Scientist: A phenylalanine at the end of a helix marks this site on a MarR family winged helix-turn-helix transcriptional regulator from Micrococcaceae.

The target is: MATPQDRQLVDQWRGIQSTYFRTAAAIDRALESKFSIGLTEFEILDLVAESTDAACRMKQLGERTPMTQSAMSKVVDRLDKAGLISRQSCEDDRRSLFLELTDAGRALHREAAIEHRALLRENLGND

The starting nanobody is: EVQLVESGGGLVQAGGSLRLSCVASGIIVSKSFLAWYRQPPGNERDWVATIPRDLTYYADSVKGRFTVSRDNAKNTLYLQMNSLEPEDTATYYCWDLKYEIWGQGTLVTVSS

Structure prediction before any mutation:
């Protein structure tokens, strides 16, 4: 009773999972080896680095990540304690966080992004 | 089971030098992301330095005066503090990113 269309959807889903897990593991290993940070830490740094709106970057970050707000807040806490990002109040909404990279965060992000993009090209190529 | 133990604090005169140690157990210092913090009396903890692998970053207030190094054989992180000022008076802590563990701290007092 399984339709060919259902089999195709399952195969497609398994392909997406395989590509994701392989790629994420490769990036996580490389970042841990060279910088002692994980993929999750880097992804938050990367999102902060690309944000151009300084008004309330925490809101924008929450919209661009699949993480829960609780999980994201914990990663932001770790990166703040690591000296890689800083928190400031938003001028438009004093209860919202404004996030920016520190000098250390920018320097680390620059080097880690080279590894990240290279592994994306290698693993997300035409398969 | 993961522990960080700071030592080497004490009383020193302005202009002097002191070296702090952070001895780790349950983690390997050379593979860890570590940071130094300090907490002046009655104030919040302030970031001092961040040590991912082969990179080291310093707060502006300590650049050129403080240097981080490692001794892998002793599984120890060091903070060499030179040209000390009374404003450097604080309890100094090391911290690990992966386990989010603080040491107990070591007190540094810089007298004028």
């Amino acid at each position: 009773m399984a339709t060919p269309q259902d089999r195709q959807l399952v195969d497609q889903w398994r392909g997406i999972q395989s590509t994701y897990f392989r790629t994420a593991a490769a990036i996580d290993r490389a970042l841990e080896s060279k910088f002692s940070i994980g993929l999750t830490e880097f992804e938050i740094l990367d999102l902060v680095a690309e944000s151009t709106d300084a008004a309330c970057r925490m809101k924008q970050l929450g919209e661009r990540t699949p993480m829960t707000q609780s999980a994201m807040s914990k990663v932001v806490d770790r990166l703040d304690k690591a000296g890689l990002i800083s928190r400031q109040s938003c001028e438009d909404d004093r209860r919202s966080l404004f996030l920016e990279l520190t000098d250390a965060g920018r320097a680390l992000h620059r080097e880690a992004a080279i590894e990240h993009r290279a592994l994306l090209r290698e693993n997300l190529g035409n398969d | 089971e993961v522990q960080l133990v700071e030592s080497g604090g004490g009383l020193v005169q302005a202009g002097g030098s002191l070296r702090l140690s952070c001895v780790a157990s349950g983690i390997i210092v050379s593979k860890s992301f570590l940071a130094w913090y300090r907490q002046p009396p009655g104030n919040e903890r302030d970031w001092v330095a961040t040590i991912p692998r082969d990179l080291t970053y310093y707060a502006d207030s300590v650049k050129g005066r403080f240097t981080v190094s490692r001794d892998n054989a002793k599984n120890t992180l060091y903070l060499q503090m030179n040209s000390l000022e009374p404003e450097d008076t604080a309890t100094y802590y090391c911290w690990d990113l992966k386990y989010e563990i603080w040491g107990q701290g070591t007190l540094v007092t810089v007298s004028s």

Colleague: All structures and binding changes here are predictions, not measurements. That target residue, Phe35, meets the binder's CDR2, while CDR3 lies against target Arg78, Lys81 and Ala82. Each candidate is built from and compared with the template, the best binder so far.

Scientist: What does K31D/P52E do?

Colleague: It is predicted to weaken binding greatly. Binder Lys31 originally makes a backbone hydrogen bond to target Ser36, and binder Pro52 grazes target Phe35. Two acids may suit this patch poorly, but no reliable pose emerges.

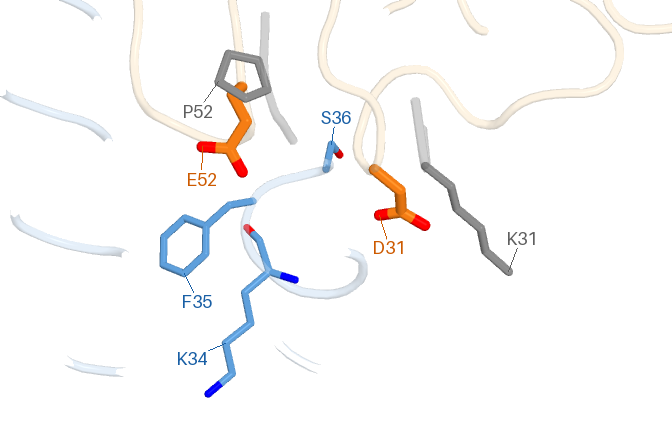
K31D/P52E near target Phe35 and Ser36, with old side chains gray, new ones orange and target residues blue. Dashes in these pictures mark polar contacts in a single prediction; the text goes by what most predictions agree on, which may be fewer bonds.

Scientist: And T50S/R53Y, in CDR2?

Colleague: It is a far poorer predicted binder. In the template, Thr50 hydrogen-bonds to the target's Ala82 backbone, and Arg53 to the target's Ser36 and its Glu32 and Ser33 backbones. Without a dependable pose, the fate of those bonds is unknown.

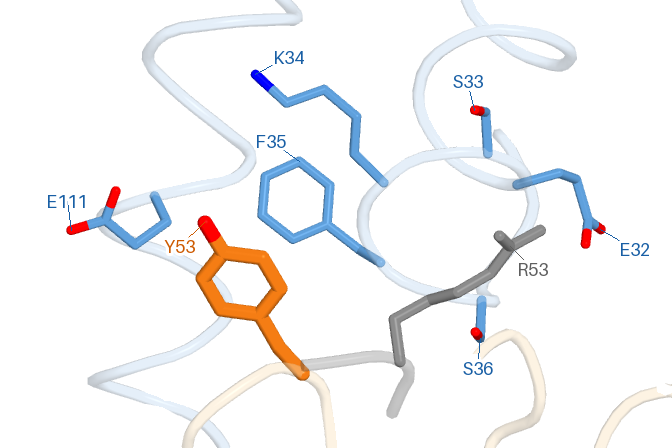
R53Y beside target Glu32 through Ser36.

Scientist: What about A35R/R53K?

Colleague: It underperforms badly in silico and cannot be placed confidently. Lysine keeps arginine's charge but has fewer hydrogen-bond donors. Binder Ala35 skims target Lys81, so arginine there might add crowding and repulsion.

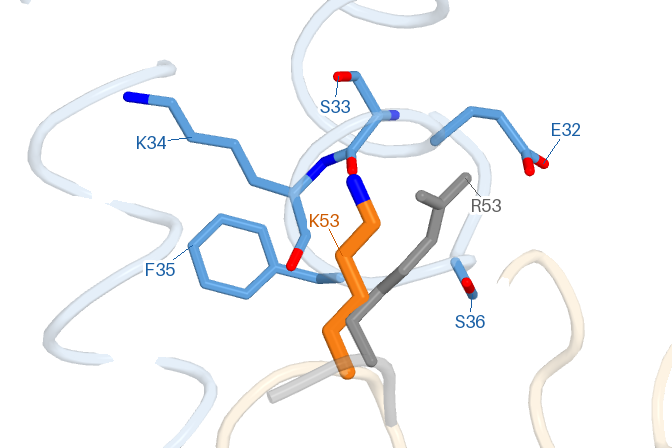
R53K, laid onto the earlier design's pose, beside target Glu32 through Ser36.

Scientist: How does L55G/Y57F fare?

Colleague: It is a poorer predicted binder. Glycine gives up binder Leu55's contact with target Phe35, while the new phenylalanine still covers target Ala104 and Ala107. Binder Thr50 and Arg53 also lose contacts. The missing leucine seems the likelier cause.

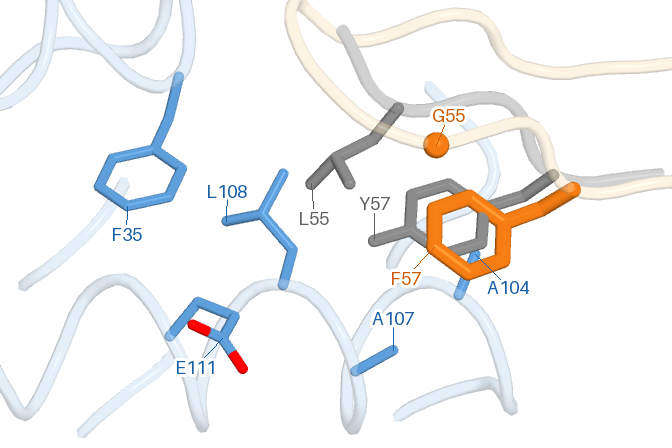
L55G/Y57F near target Phe35, Ala104 and Ala107.

Scientist: And T50Q/W95E?

Colleague: Predicted binding weakens sharply, with no trustworthy pose. Binder Trp95 spreads across target Arg78, Lys81 and Ala82. Glutamate complements the charges but probably cannot replace that broad ring, and glutamine may be too long for binder position 50.

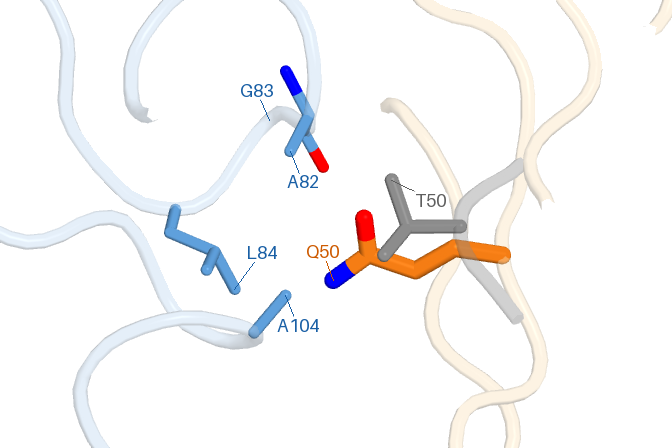
T50Q near target Ala82, Gly83 and Leu84.

Scientist: What happens with R53N/E100L?

Colleague: This is a much poorer predicted binder. Asparagine lacks arginine's reach, and leucine cannot keep binder Glu100's salt bridge to target Arg78. The pose is too uncertain to tell which matters.

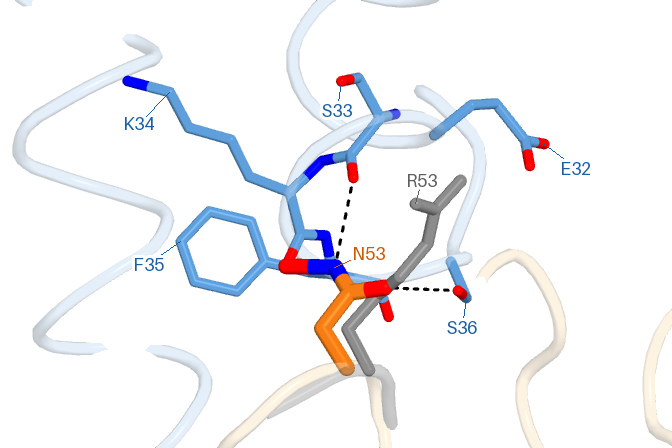
R53N beside target Glu32 through Ser36.

Scientist: And T50S/W95R?

Colleague: It underperforms heavily in silico, without a settled pose. Serine removes a methyl group near target Ala82, and arginine puts positive charge beside target Arg78 and Lys81, which plausibly repel it.

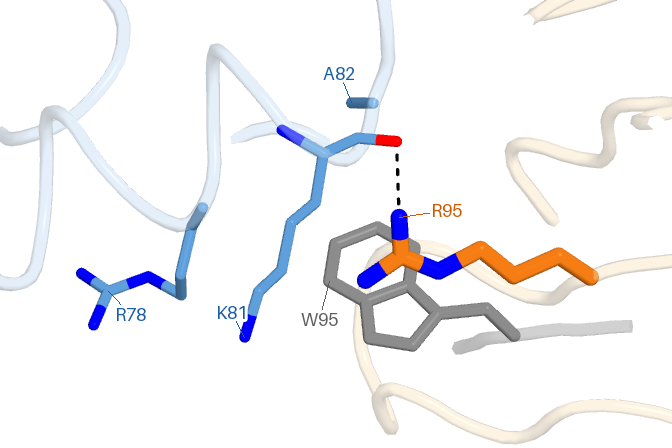
W95R near target Arg78, Lys81 and Ala82.

Scientist: What does A35L/L55F give?

Colleague: It gives a far poorer predicted binder. The new leucine reaches target Ala82, and the phenylalanine meets target Phe35 and Glu111. However, binder Thr50 stops resting against Ala82, and binder Arg53 loses its bond to target Ser36. The added bulk may displace its neighbors.

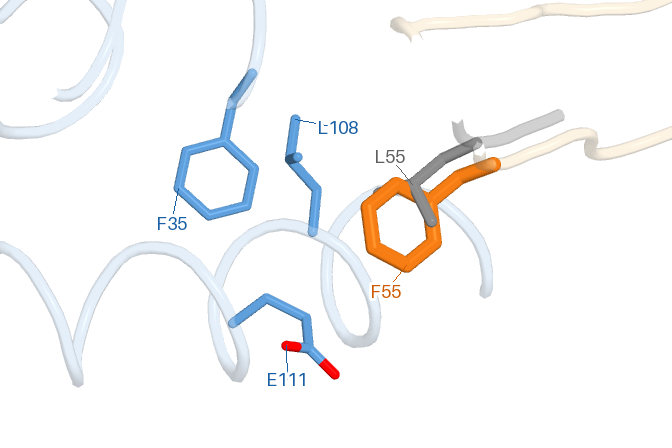
L55F near target Phe35, Leu108 and Glu111.

Scientist: How about K31H/P52G?

Colleague: The pair is predicted to weaken binding. Histidine keeps the backbone bond to target Ser36, but glycine loses proline's light contact and may loosen CDR2. Binder Phe33 gains target Leu108, while binder Arg53 loses its bond to target Glu32 and binder Glu100 approaches the like-charged target Asp77.

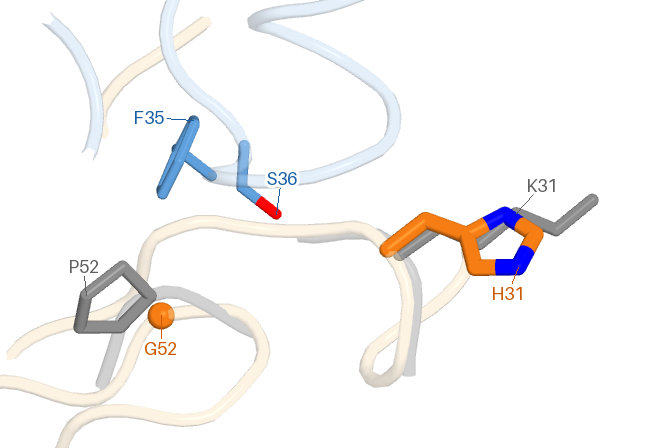
K31H/P52G near target Phe35 and Ser36.

Scientist: And S32G/Y57I?

Colleague: In silico, it underperforms by a wide margin. Binder position 32 only brushes target Ser36 either way. Isoleucine keeps target Ala104 but loses Ala107, suggesting that a flat ring spans this helix better.

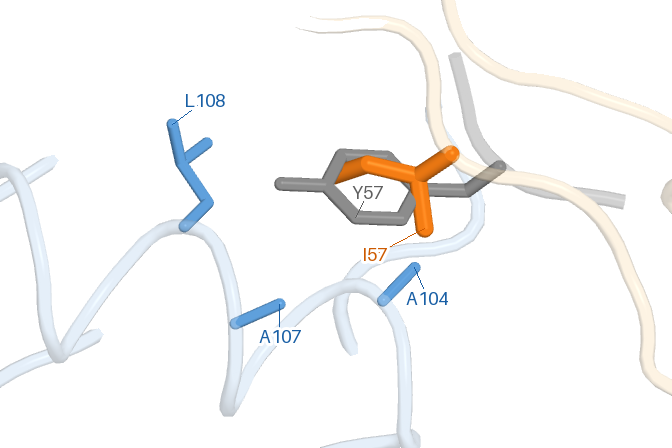
Y57I near target Ala104, Ala107 and Leu108.

Scientist: What about F33L/L97F, in CDR1 and CDR3?

Colleague: It is a better predicted binder and becomes the template. Binder Leu97 contacts only target Arg78, whereas phenylalanine also reaches target Ile37, Glu41, Leu79 and Ala82 and adds a backbone bond to Arg78. Binder Leu33 largely withdraws from target Ile37 and Ala82, perhaps making room for that ring. The gain comes despite losing binder Glu100's salt bridge.

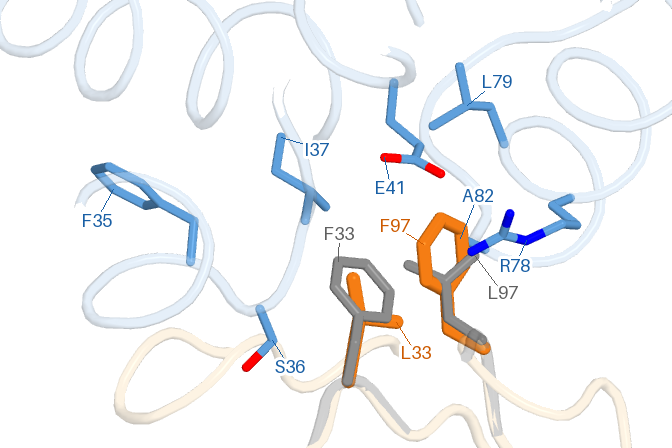
F33L/L97F near target Ile37, Glu41, Arg78, Leu79 and Ala82.

Scientist: And R53G/Y57F?

Colleague: It outperforms the template in silico, and both mutations carry forward. Binder Phe57 covers target Ala104, Ala107 and Leu108, as the tyrosine does. Glycine trades arginine's network for a backbone bond to target Ser36, and binder Lys31 loses its own. The contacts do not explain the gain, but arginine is evidently dispensable here.

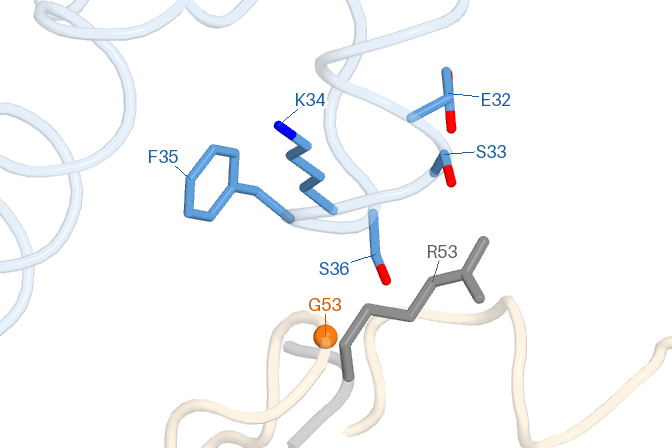
R53G beside target Glu32 through Ser36.

Scientist: What does F57Y/F97L do?

Colleague: It is predicted to weaken binding. Tyrosine adds a hydrogen bond to the target's Leu108 backbone, but leucine loses target Leu79, Ala82 and the backbone bond to Arg78. Poorer filling there probably outweighs the contacts gained.

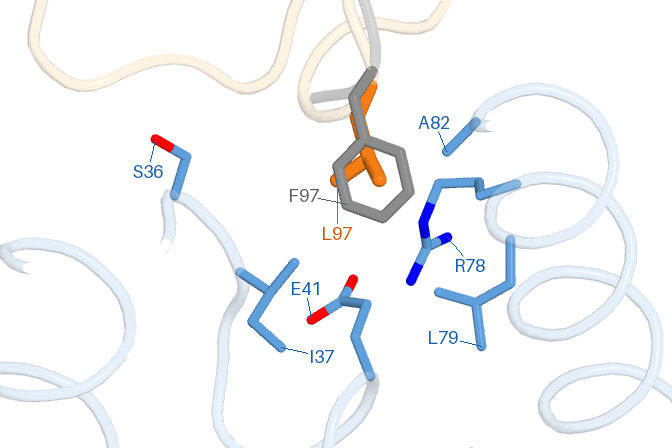
F97L near target Glu41, Arg78, Leu79 and Ala82.

Scientist: And L55H/E100L?

Colleague: That candidate underperforms in silico. Histidine keeps target Phe35 and Glu111, adding a hydrogen bond to the latter, and binder Leu100 still touches target Arg78. The contacts offer no clear cause, though burying a polar ring or removing an acid near arginine could cost something.

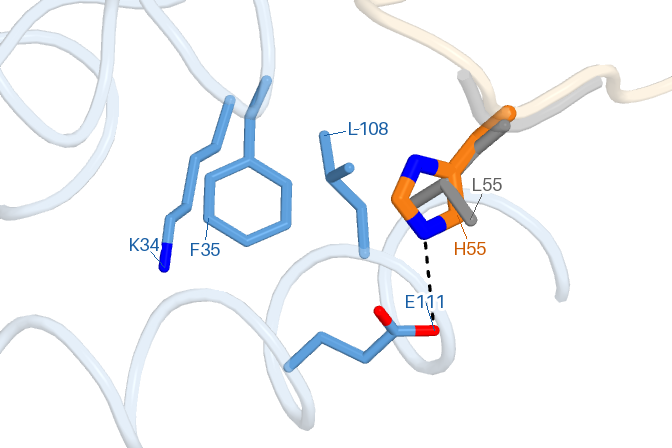
L55H near target Phe35 and Glu111.

Scientist: How does P52A/E100D fare?

Colleague: It is predicted to strengthen binding, making it the new template. The shorter acid stays against target Arg78 and forms a salt bridge with target Lys81, while alanine, like proline, makes only glancing contact. The backbone bond to target Ser36 passes from binder Gly53 back to Lys31. The salt bridge may help, but neither mutation is isolated.

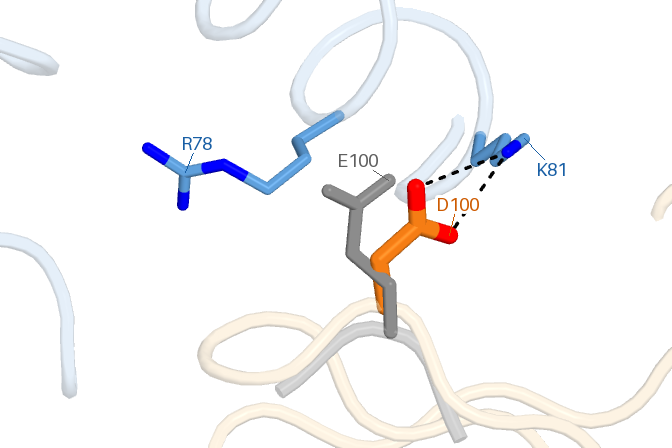
E100D near target Arg78 and Lys81.

Scientist: And S32T/F57K?

Colleague: The result is a poorer predicted binder. Threonine, like serine, hardly meets target Ser36. Lysine keeps target Ala104 but loses Ala107 and Leu108, and binder Leu55 leaves target Phe35. A charged, flexible chain seems ill suited to this nonpolar face.

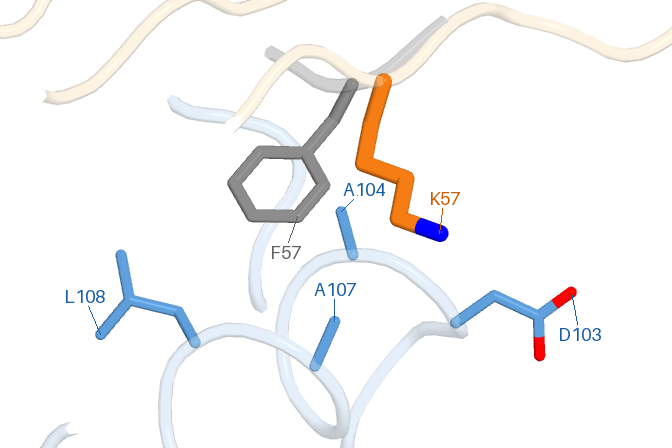
F57K near target Ala104, Ala107 and Leu108.

Scientist: What about F57Y/F97L on this template?

Colleague: It underperforms in silico here too. Tyrosine loses target Leu108, and leucine retains only target Arg78, giving up Ile37, Glu41, Leu79 and Ala82. Reduced packing at either position could be responsible.

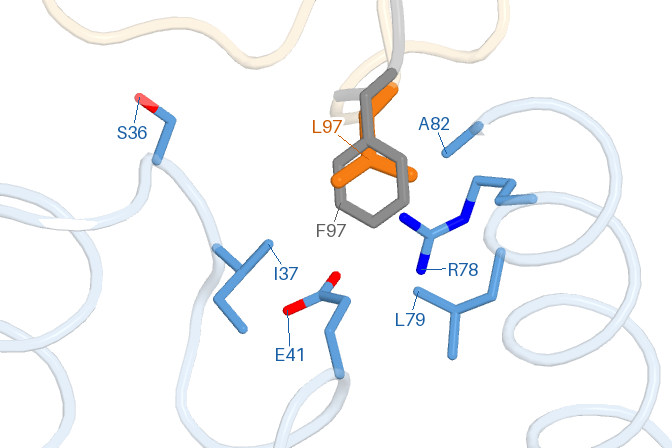
F97L near target Ile37, Glu41, Arg78, Leu79 and Ala82.

Scientist: And A52S/D100F?

Colleague: Binding is predicted to weaken. Serine gains a hydrogen bond to the target's Phe35 backbone. Phenylalanine lies against target Asp77 and Lys81 but forfeits the salt bridge, which may be worth more than either gain.

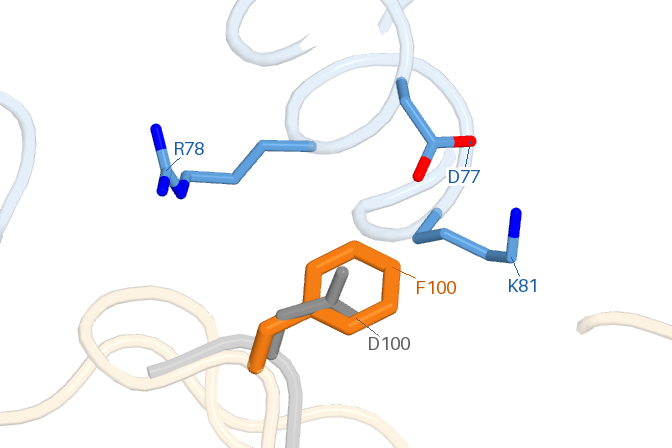
D100F near target Asp77, Arg78 and Lys81.

Scientist: What does W95E/D100R do?

Colleague: It makes a far poorer predicted binder, with no reliable pose. It removes both the ring lying across target Arg78, Lys81 and Ala82 and the acid paired with Lys81. The incoming arginine may also be repelled.

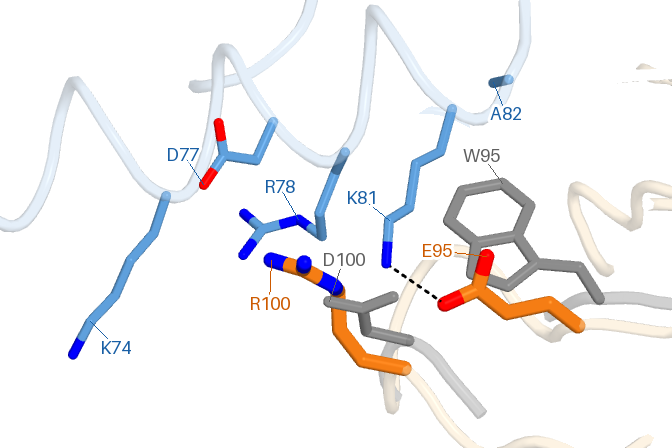
W95E/D100R near target Arg78, Lys81 and Ala82.

Scientist: Which design is best overall?

Colleague: The one carrying F33L/P52A/R53G/Y57F/L97F/E100D, a far better predicted binder than the start, with a confidently modelled interface.

Its sequence is: EVQLVESGGGLVQAGGSLRLSCVASGIIVSKSLLAWYRQPPGNERDWVATIAGDLTFYADSVKGRFTVSRDNAKNTLYLQMNSLEPEDTATYYCWDFKYDIWGQGTLVTVSS

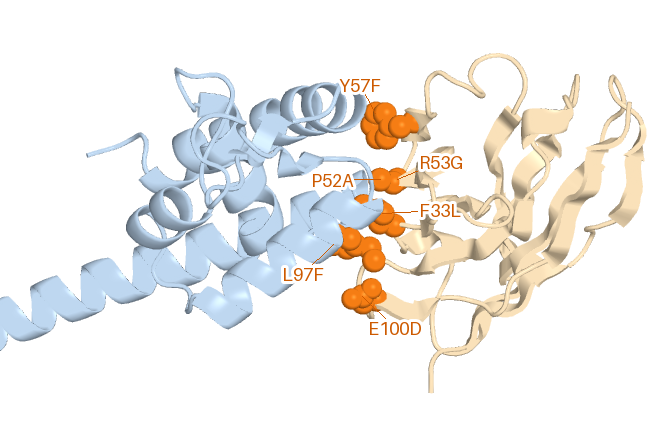
The final complex, with the target pale blue, the binder pale orange and side chains that differ from the start as orange spheres.

Scientist: So what does this target want from a binder?

Colleague: The predictions favor broad nonpolar packing, though paired mutations leave individual credit uncertain. In CDR3, that means Trp95 across target Arg78, Lys81 and Ala82, and Phe97 reaching target Ile37 and Leu79, accompanied by the smaller Leu33 in CDR1. A short acid at binder position 100 pairs with target Lys81.

In CDR2, they favor Leu55 against target Phe35, an aromatic ring at 57 over target Ala104, Ala107 and Leu108, and small residues at binder positions 52 and 53. Binder Lys31, Tyr37 and Thr50 supply hydrogen bonds, with framework Trp47 and Trp102 adding packing.

The predictions disfavor candidates with charge at binder position 95 or 57, bulk at 35, a replacement for Leu55, or no acid at 100. An extra hydrogen bond does not by itself signal a better predicted binder.